User: The target is an FeS cluster biogenesis domain-containing protein from Acetobacteraceae.

Target sequence: MTQPTPFSVSESAANRIASVIAKKQATATPENPAPVAMRVSVEAGGCNGFQYLFTLIPAADIAADDTRIERNGALVVVDPASMDLLAGAELDFADKLMGAHFAVNNPNAASSCGCGTSFSVA

Starting antibody Fv: VH: EVQLVESGGGLVQPGGSLRLSCAASGFTLSDYWMHWVRQAPGKGLEWVAYIRLSRGSTSYADSVKGRFTISADTSKNTAYLQMNSLRAEDTAVYYCARGSGPPHFAFDYWGQGTLVTVSS VL: DIQMTQSPSSLSASVGDRVTITCRASQSDMPTIAWYQQKPGKAPKLLIYSASNLQSGVPSRFSGSRSGTDFTLTISSLQPEDFATYYCQQVDQFELISTFGQGTKVEIK

Folding the sequences together gives this model.
């Protein structure tokens, strides 16, 4: 029986995250520890009332109750509160007219901006 | 009507300090990302710092890190830039600007600017 | 570290001309570009956000487009009020640090 993850990461996003993390690790210092993961979070704000944030975080910032998604050497984490709004969504890396950027395809969104980085519910 | 009004610019000696203010009206400061952008005489725009009031997050350009501090007072709907250890190359018109953060990151309203001159 | 190359640094044009200004990023992973107009002694004014979206109140003769790492601002028929300096701006998607192009001064011929 397949147990789909509540939040998924596309192959293109995973490959891009792994690449960005590797680049950051090459320039890390003891005072600025290298990131090991990307956090996807949902916060109030943006043009539709909610916005996605993508934050590179060190291992110390990963909480025990975070949802973890690992693909192609990339680690993505989502906090429990954000998971309530991200269930069934997919993190993607979009190469579109507005730019090449991380975006979320969210089936829970009632509306979204064209770039895929903000949304509304209900 | 959205308005941003900078104040606090002036003449200061190298090594001195100055505090800029950005008074906002027509919107609630804590709903947005607030930025400082500077422009040296005859030169282009240089981003300086932002503050995201909802989380207290700040970020700074490398050229000002450790010397400048961005802050805000939500009860006065005002953002601030504390500038310490000023150098001649900090001479510029300083603008405050409003941004929505993700997804667009664009600065849709700007103040009129305040001139800071660092000279002996 | 992202570098923005804006070209040309200046141009001369006549009213009615089509004007094109280009910003090129040094990396392909930029999230987006905004374009600003600045007149002497004035603050910048937002024209285009997210590469191609026209800000409210901006005339439709302004447009933006993208091809790879090249972003273009076009003025389809230059008007007297369009003589100004134009800046592109981008933001690092993770650190959210903004970088401006060096500017393009559009002068009357």
């Amino acid at each position: 029986m397949t147990q789909p993850t509540p939040f998924s990461v596309s192959e293109s996003a995973a490959n891009r995250i792994a690449s960005v993390i590797a680049k950051k690790q090459a320039t890390a210092t003891p005072e600025n520890p290298a990131p090991v993961a990307m956090r996807v979070s949902v916060e109030a704000g943006g043009c539709n009332g909610f916005q996605y944030l993508f934050t590179l975080i060190p291992a110390a910032d990963i909480a025990a109750d975070d949802t973890r998604i690992e693909r192609n050497g990339a680690l993505v984490v989502v906090d429990p509160a954000s998971m309530d709004l991200l269930a069934g969504a997919e993190l993607d890396f979009a190469d579109k007219l507005m730019g090449a950027h991380f975006a979320v395809n969210n089936p829970n969104a009632a509306s979204s901006c064209g770039c895929g980085t903000s949304f509304s519910v209900a | 009507e959205v308005q941003l009004v900078e104040s606090g610019g002036g003449l200061v000696q190298p090594g001195g300090s100055l505090r800029l203010s950005c008074a906002a009206s027509g919107f609630t400061l804590s709903d947005y990302w607030m930025h400082w952008v500077r422009q040296a005489p005859g030169k282009g725009l240089e981003w300086v710092a932002y503050i995201r009031l909802s989380r207290g997050s700040t970020s700074y350009a490398d050229s000002v890190k450790g010397r400048f501090t961005i802050s805000a007072d939500t009860s006065k709907n005002t953002a601030y830039l504390q500038m310490n250890s000023l150098r001649a190359e900090d001479t510029a018109v300083y603008y405050c600007a409003r941004g929505s953060g993700p997804p667009h990151f664009a600065f849709d309203y700007w103040g009129q600017g305040t001139l800071v001159t660092v000279s002996s | 570290d992202i570098q923005m190359t804006q070209s040309p640094s200046s141009l001369s044009a006549s009213v009615g001309d089509r004007v094109t200004i280009t910003c090129r990023a040094s990396q392909s992973d930029m999230p987006t570009i905004a374009w600003y107009q600045q007149k002497p002694g004035k603050a910048p004014k937002l024209l285009i956000y997210s590469a191609s979206n026209l800000q409210s109140g901006v005339p439709s003769r302004f447009s933006g487009s993208r091809s790879g790492t090249d972003f273009t601002l076009t003025i389809s028929s230059l008007q007297p009020e369009d003589f100004a300096t134009y800046y592109c701006q981008q933001v690092d998607q993770f650190e959210l640090i903004s970088t401006f192009g060096q500017g393009t001064k559009v002068e009357i011929k």

Advisor: All structures and binding effects here are computed predictions that only experiments could confirm.

User: Numbering each chain sequentially, what do light P31Q, Q93L and F94V do?

Advisor: They are predicted to impair binding. In the starting design, light Phe94 in CDR-L3 sits against the target's hydrophobic Val20, Met38, Phe54, Leu56 and Phe102. Light Gln93 meets target Phe54, His101 and Phe102, hydrogen-bonding to the Phe102 backbone, while light Pro31 only grazes target Gly99 and Ala100. The variant cannot be placed reliably, but valine may be too small for the hydrophobic patch. The starting design remains the current lead.

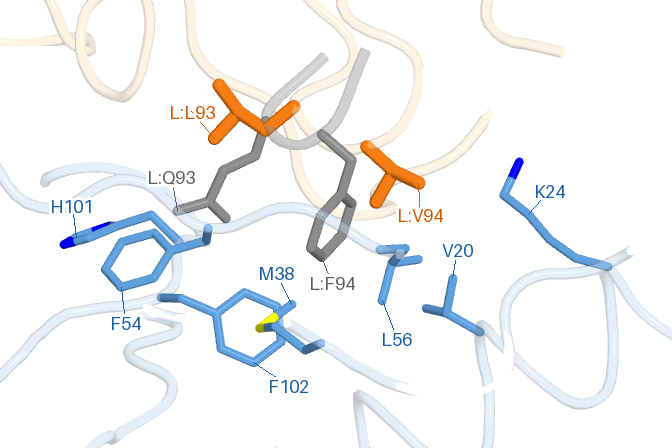
Light F94V and Q93L near target Phe54 and Phe102, with old side chains gray, new ones orange and target residues blue. The close-ups each come from a single predicted structure, whose polar contacts are dashed; the discussion ignores those that don't recur across predictions.

User: What about heavy P103L with light F94M?

Advisor: Predicted affinity decreases. Heavy Pro103 in CDR-H3 rests on target Thr117 in the current lead. The new contacts are uncertain, though a flexible methionine may fill light Phe94's patch less well than a ring.

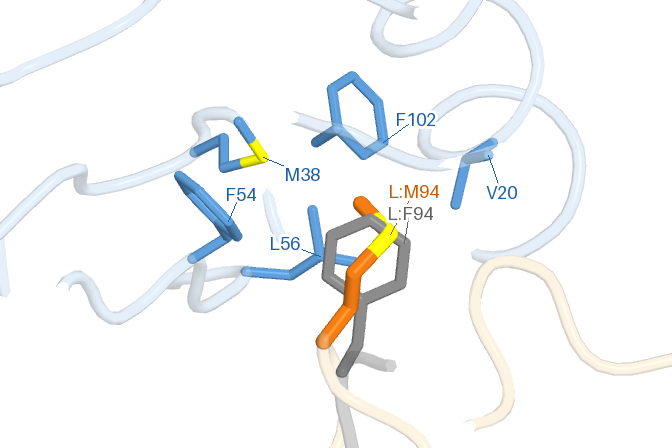
Light F94M among target Val20, Met38, Phe54, Leu56 and Phe102.

User: And light P31L with Q93V?

Advisor: The pair is computed to be unfavorable. No dependable binding geometry emerges, but valine's side chain cannot reproduce light Gln93's hydrogen bond to target Phe102. That may matter more than changing the marginal contact at light 31.

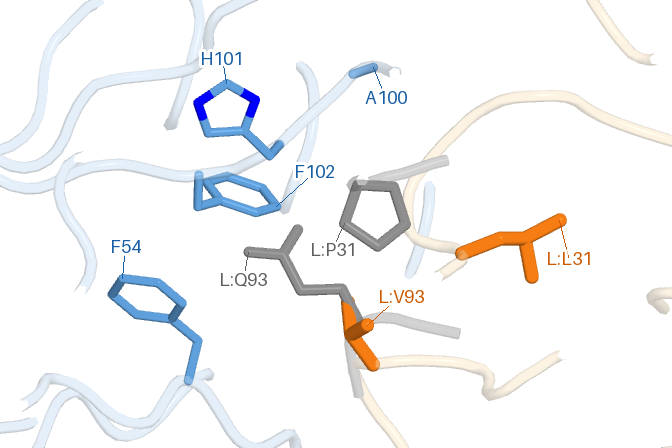
Light Q93V and P31L beside target Phe54, Ala100, His101 and Phe102.

User: How do light P31R, S50K and A51T fare?

Advisor: They are expected to reduce affinity. In CDR-L2, light Ala51 lies against target Met98, which light Ser50 brushes. Two added positive charges may suit this largely nonpolar target loop poorly, although the variant's placement is unresolved.

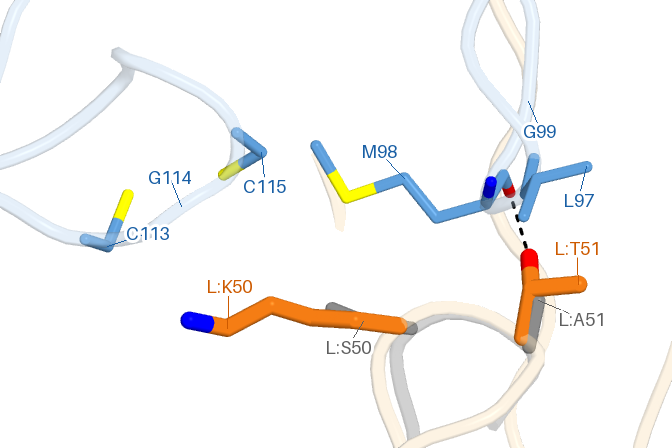
Light S50K and A51T near target Leu97, Met98 and Cys115.

User: What happens with heavy W33F and P103D?

Advisor: This design is inferior by the score. It alters heavy Trp33, at the edge of target Gln51 and Leu53, and puts a charge where heavy Pro103 meets target Thr117. The modelled complex is too uncertain to explain the result.

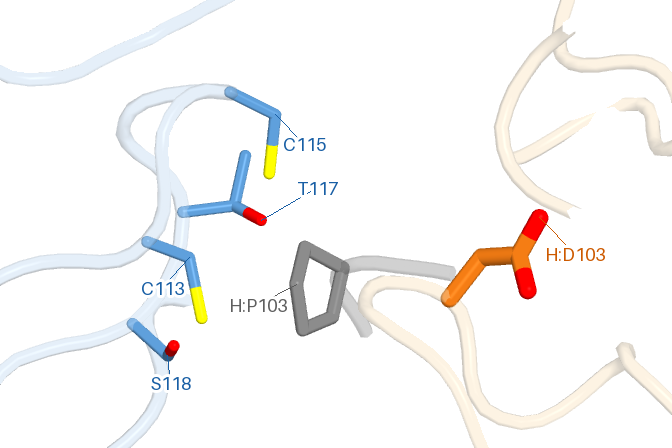
Heavy P103D laid onto the earlier design's pose, near target Cys115, Thr117 and Ser118.

User: What about heavy G101F with light D29N and S50L?

Advisor: Predicted affinity decreases. Light Asp29 forms a salt bridge with target Arg16, which neutral asparagine cannot preserve. Heavy Gly101 and light Ser50 only skim target Gln51 and Met98, respectively, and where their bulkier replacements would sit is unclear.

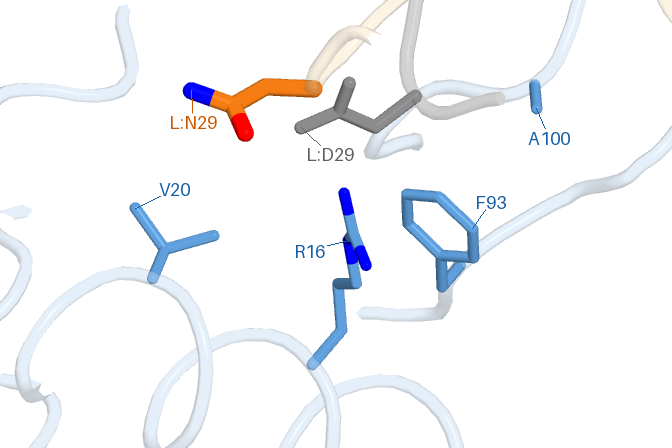
Light D29N superimposed on the earlier design's pose, near target Arg16 and Val20.

User: And heavy R55P with light A51P?

Advisor: These substitutions are predicted to impair binding. Proline cannot keep heavy Arg55's salt bridge to target Glu43, and it may distort the loop that holds light Ala51 against target Met98. There is no trustworthy pose to check either explanation.

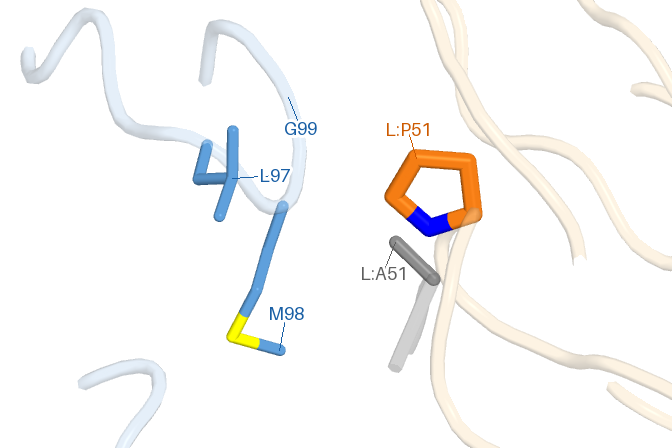
Light A51P beside target Leu97, Met98 and Gly99.

User: What do heavy R55D, G101Q and P103T do?

Advisor: Together they are computed to be unfavorable. Aspartate at heavy 55 could repel target Glu43, the arginine's partner. The other substitutions alter CDR-H3 near target Gln51 and Thr117, but the new contacts cannot be assigned.

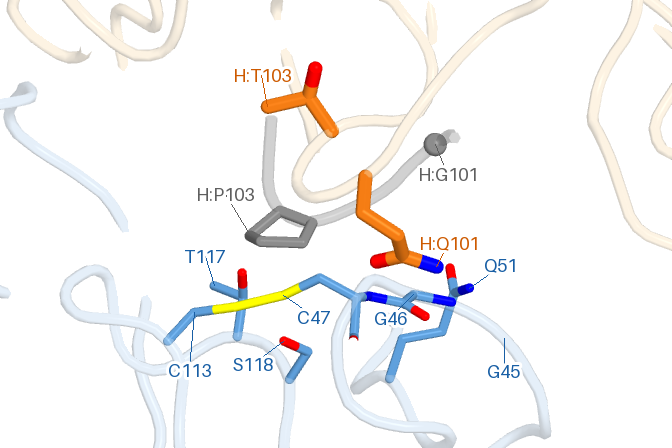
Heavy G101Q and P103T laid onto the earlier design's pose, near target Gln51 and Thr117.

User: How about light P31F and T32I?

Advisor: Predicted affinity increases, making this the current lead. Light Phe31 settles against target Gly99, which proline hardly reaches, while light Ile32, like threonine, only grazes target Met98. Elsewhere, light Ser52 gains contact with target Leu97, light Phe71 meets target Gly99, and heavy Arg52 hydrogen-bonds to the target's Ala44 backbone. A closer fit along the target's loops may explain the gain.

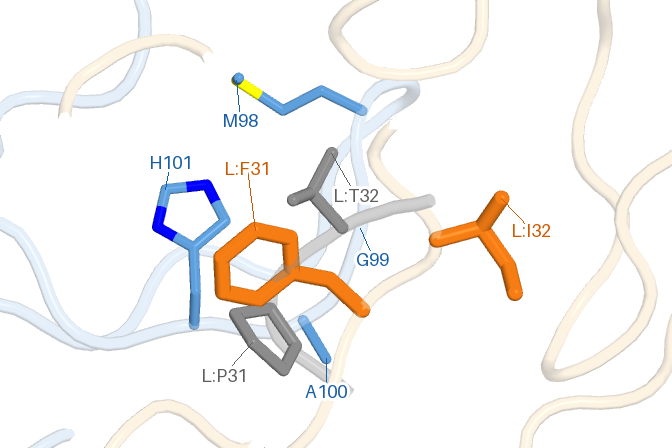
Light P31F and T32I beside target Met98, Gly99, Ala100 and His101.

User: From there, what about heavy P103D with light F31L?

Advisor: The pair is expected to reduce affinity. In the current lead, heavy Pro103 touches target Cys113 and Cys115, and light Phe31 covers target Gly99. Both contacts may be disturbed, but the variant has no reliable placement, and neither substitution can be singled out.

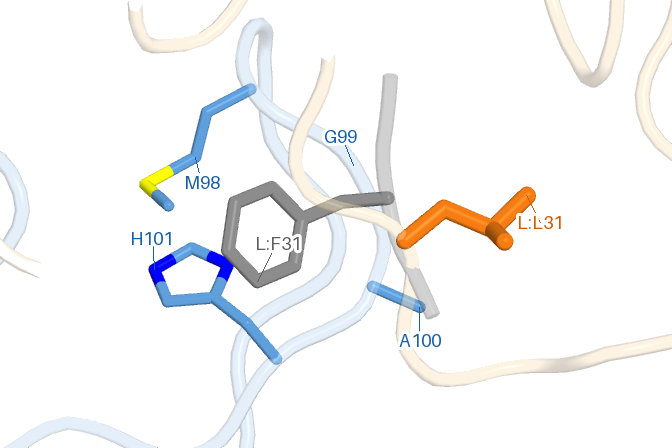
Light F31L near target Gly99 and Ala100.

User: And light Q93M with F94K?

Advisor: Predicted affinity decreases sharply. The new arrangement is uncertain, but lysine would bring a charge into light Phe94's hydrophobic site, where burial is probably costly. Methionine also lacks the amide that links light Gln93 to the target's Phe102 backbone.

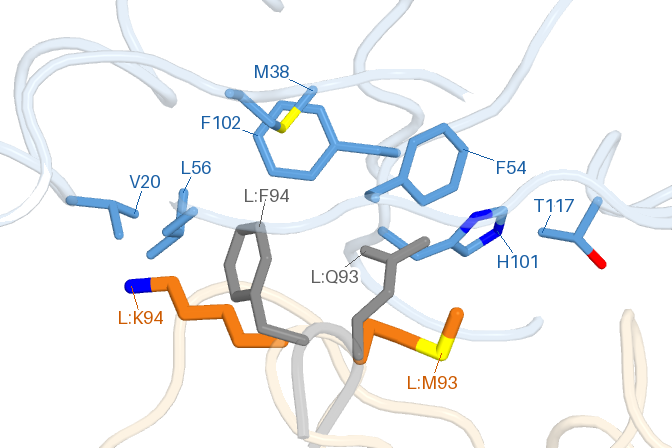
Light Q93M and F94K overlaid on the earlier design's pose, near target Met38, Phe54 and Phe102.

User: What do heavy R52A and light L96I do?

Advisor: They are predicted to impair binding. Heavy Arg52 forms a salt bridge with target Glu43, bonds to the Ala44 backbone and touches Gln51, whereas alanine makes no lasting contact. Light Ile96 also loses leucine's faint touch on target Leu53. Heavy Arg55 now reaches that residue, apparently without compensating.

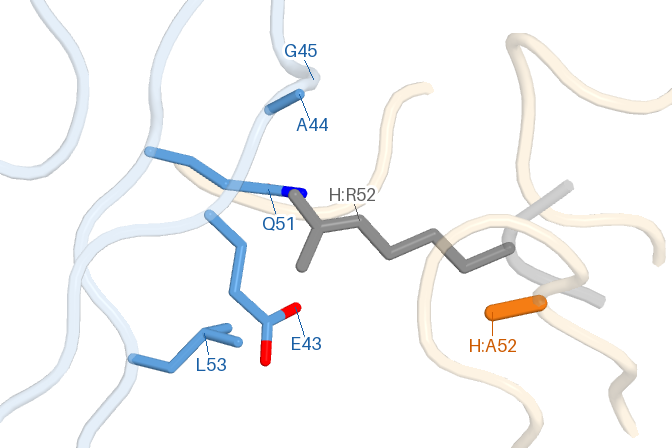
Heavy R52A near target Glu43, Ala44 and Gln51.

User: How do light S28D and E95R compare?

Advisor: This design is probably inferior by the score. Light Asp28 gains a backbone hydrogen bond to target Arg16, where serine has no persistent contact. However, light Arg95 replaces a negative charge near target Lys24 with a positive one, and repulsion may outweigh that gain. The current lead stays.

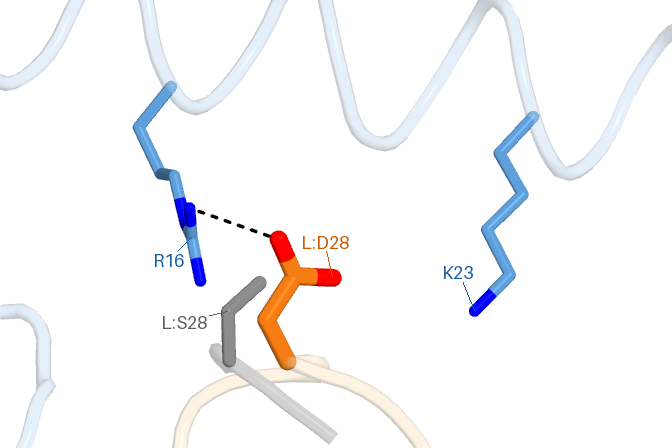
Light S28D near target Arg16 and Lys23.

User: What about heavy S54R with light F31L?

Advisor: This pair is expected to enhance affinity and is carried forward. Heavy Arg54 lies against target Ala44, which serine only brushes. Light Leu31 trades phenylalanine's contact with target Gly99 for one with Ala100, including a hydrogen bond between backbones. Leucine here also appears in two unfavorable designs, so the benefit may come from heavy Arg54 or depend on the combination.

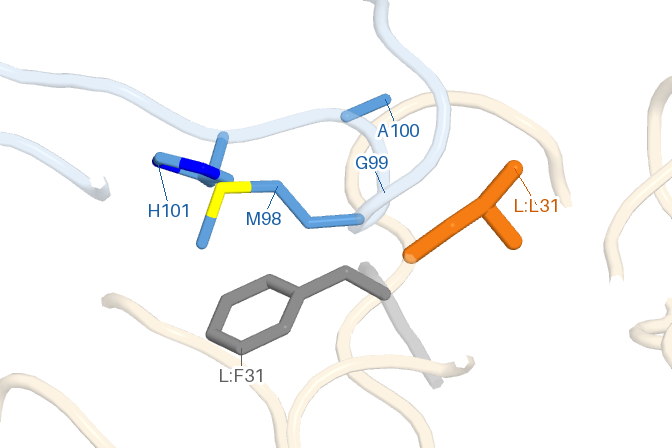
Light F31L beside target Met98, Gly99, Ala100 and His101.

User: And heavy R52Y and P103D with light S50Y?

Advisor: Predicted affinity increases greatly, and this becomes the current lead. Heavy Tyr52 replaces arginine's salt bridge to target Glu43 with a hydrogen bond and close packing. Heavy Pro103 touches target Cys113, Cys115 and Ser118, whereas aspartate meets target Gly46 and Cys47 and hydrogen-bonds to Ser118 and the Cys47 backbone. Light Tyr50 reaches much farther than serine, spanning target Met98, His101 and Cys115 and hydrogen-bonding to Thr117.

No single substitution can take the credit. Heavy P103D is also part of two unfavorable designs, so its polar contacts may need these particular partners.

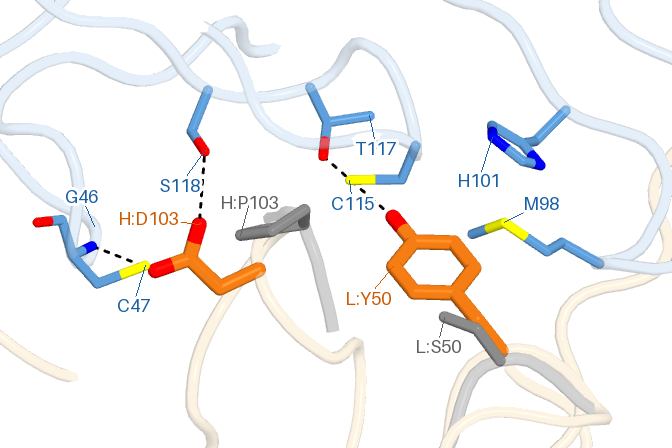
Heavy P103D and light S50Y among target Cys47, Met98, His101, Thr117 and Ser118.

User: What happens with heavy D103G and light L31F?

Advisor: They are computed to be strongly unfavorable. Heavy Gly103 makes a backbone hydrogen bond to target Thr117 but gives up aspartate's bonds to Cys47 and Ser118. Neighboring heavy Pro102 moves from target Gln51 and Leu53 to Cys113 and Cys115, suggesting that CDR-H3 shifts. Light Phe31 keeps the backbone bond to target Ala100 but loses leucine's packing there.

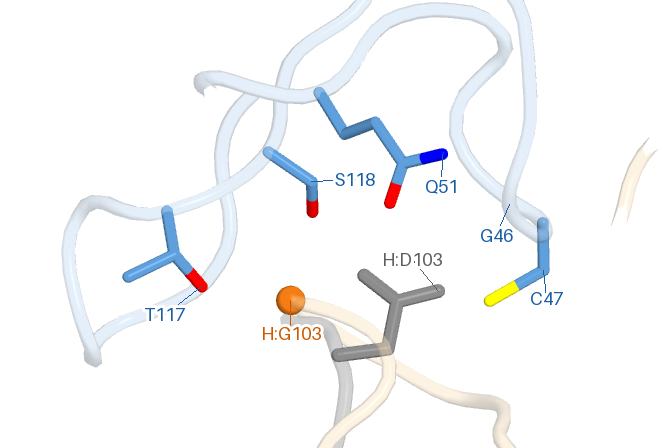
Heavy D103G near target Cys47, Thr117 and Ser118.

User: How about light A51V and Q93F?

Advisor: They are predicted to impair binding severely. Light Val51 retains alanine's contact with target Met98. Light Phe93 still meets target Phe54 and Phe102 but loses glutamine's hydrogen bond and its contact with target His101. Light Ser28 and Asp29 also lose backbone bonds to target Arg16, so the added bulk may displace CDR-L1.

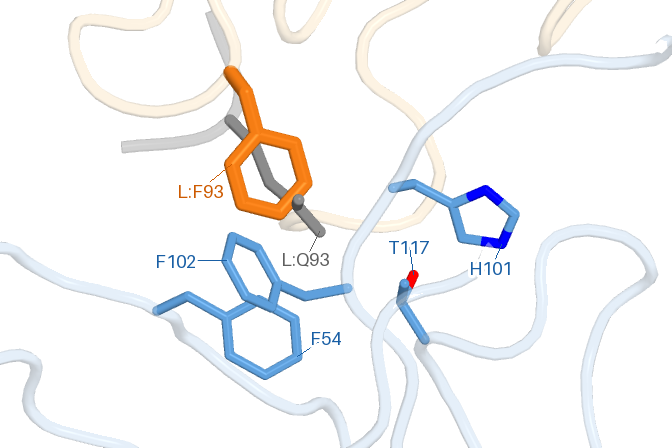
Light Q93F beside target Phe54, His101 and Phe102.

User: Which design is best overall?

Advisor: The one carrying heavy R52Y, S54R and P103D with light P31L, T32I and S50Y. It is far superior to the start by the score, and its interface is modelled with confidence.

Its sequence: VH: EVQLVESGGGLVQPGGSLRLSCAASGFTLSDYWMHWVRQAPGKGLEWVAYIYLRRGSTSYADSVKGRFTISADTSKNTAYLQMNSLRAEDTAVYYCARGSGPDHFAFDYWGQGTLVTVSS VL: DIQMTQSPSSLSASVGDRVTITCRASQSDMLIIAWYQQKPGKAPKLLIYYASNLQSGVPSRFSGSRSGTDFTLTISSLQPEDFATYYCQQVDQFELISTFGQGTKVEIK

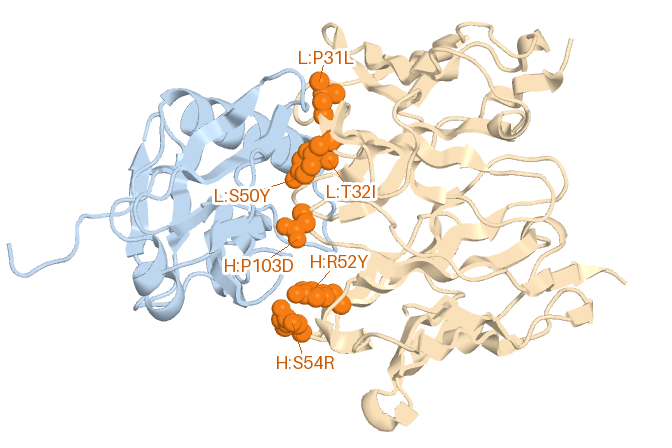
The whole final complex, with the target pale blue, the binder pale orange and side chains that differ from the start as orange spheres.

User: What does this target want from a binder?

Advisor: On the light chain, the predictions favor aromatic Phe94 on the hydrophobic patch around target Phe54, with Gln93's amide bonding to the target's Phe102 backbone. Along the target's Met98 loop, they favor light Tyr50, a small Ala51 and nonpolar residues at 31 and 32. Light Asp29 pairs with target Lys23 in the best design, and light framework Arg66, never varied, pairs with target Asp95.

On the heavy chain, they favor Tyr52 and Arg55 as polar partners for target Glu43, Arg54 at the target's Ala44 backbone, and Pro102 against target Gln51 and Leu53. In this setting, heavy Asp103 supplies hydrogen bonds to target Cys47 and Ser118.

They argue against shrinking or charging light 94, making light 93 nonpolar, removing target Glu43's partners, putting glycine at heavy 103 and, less certainly, placing a positive charge beside target Lys24. Because every design changes several residues, these preferences are inferences from combinations.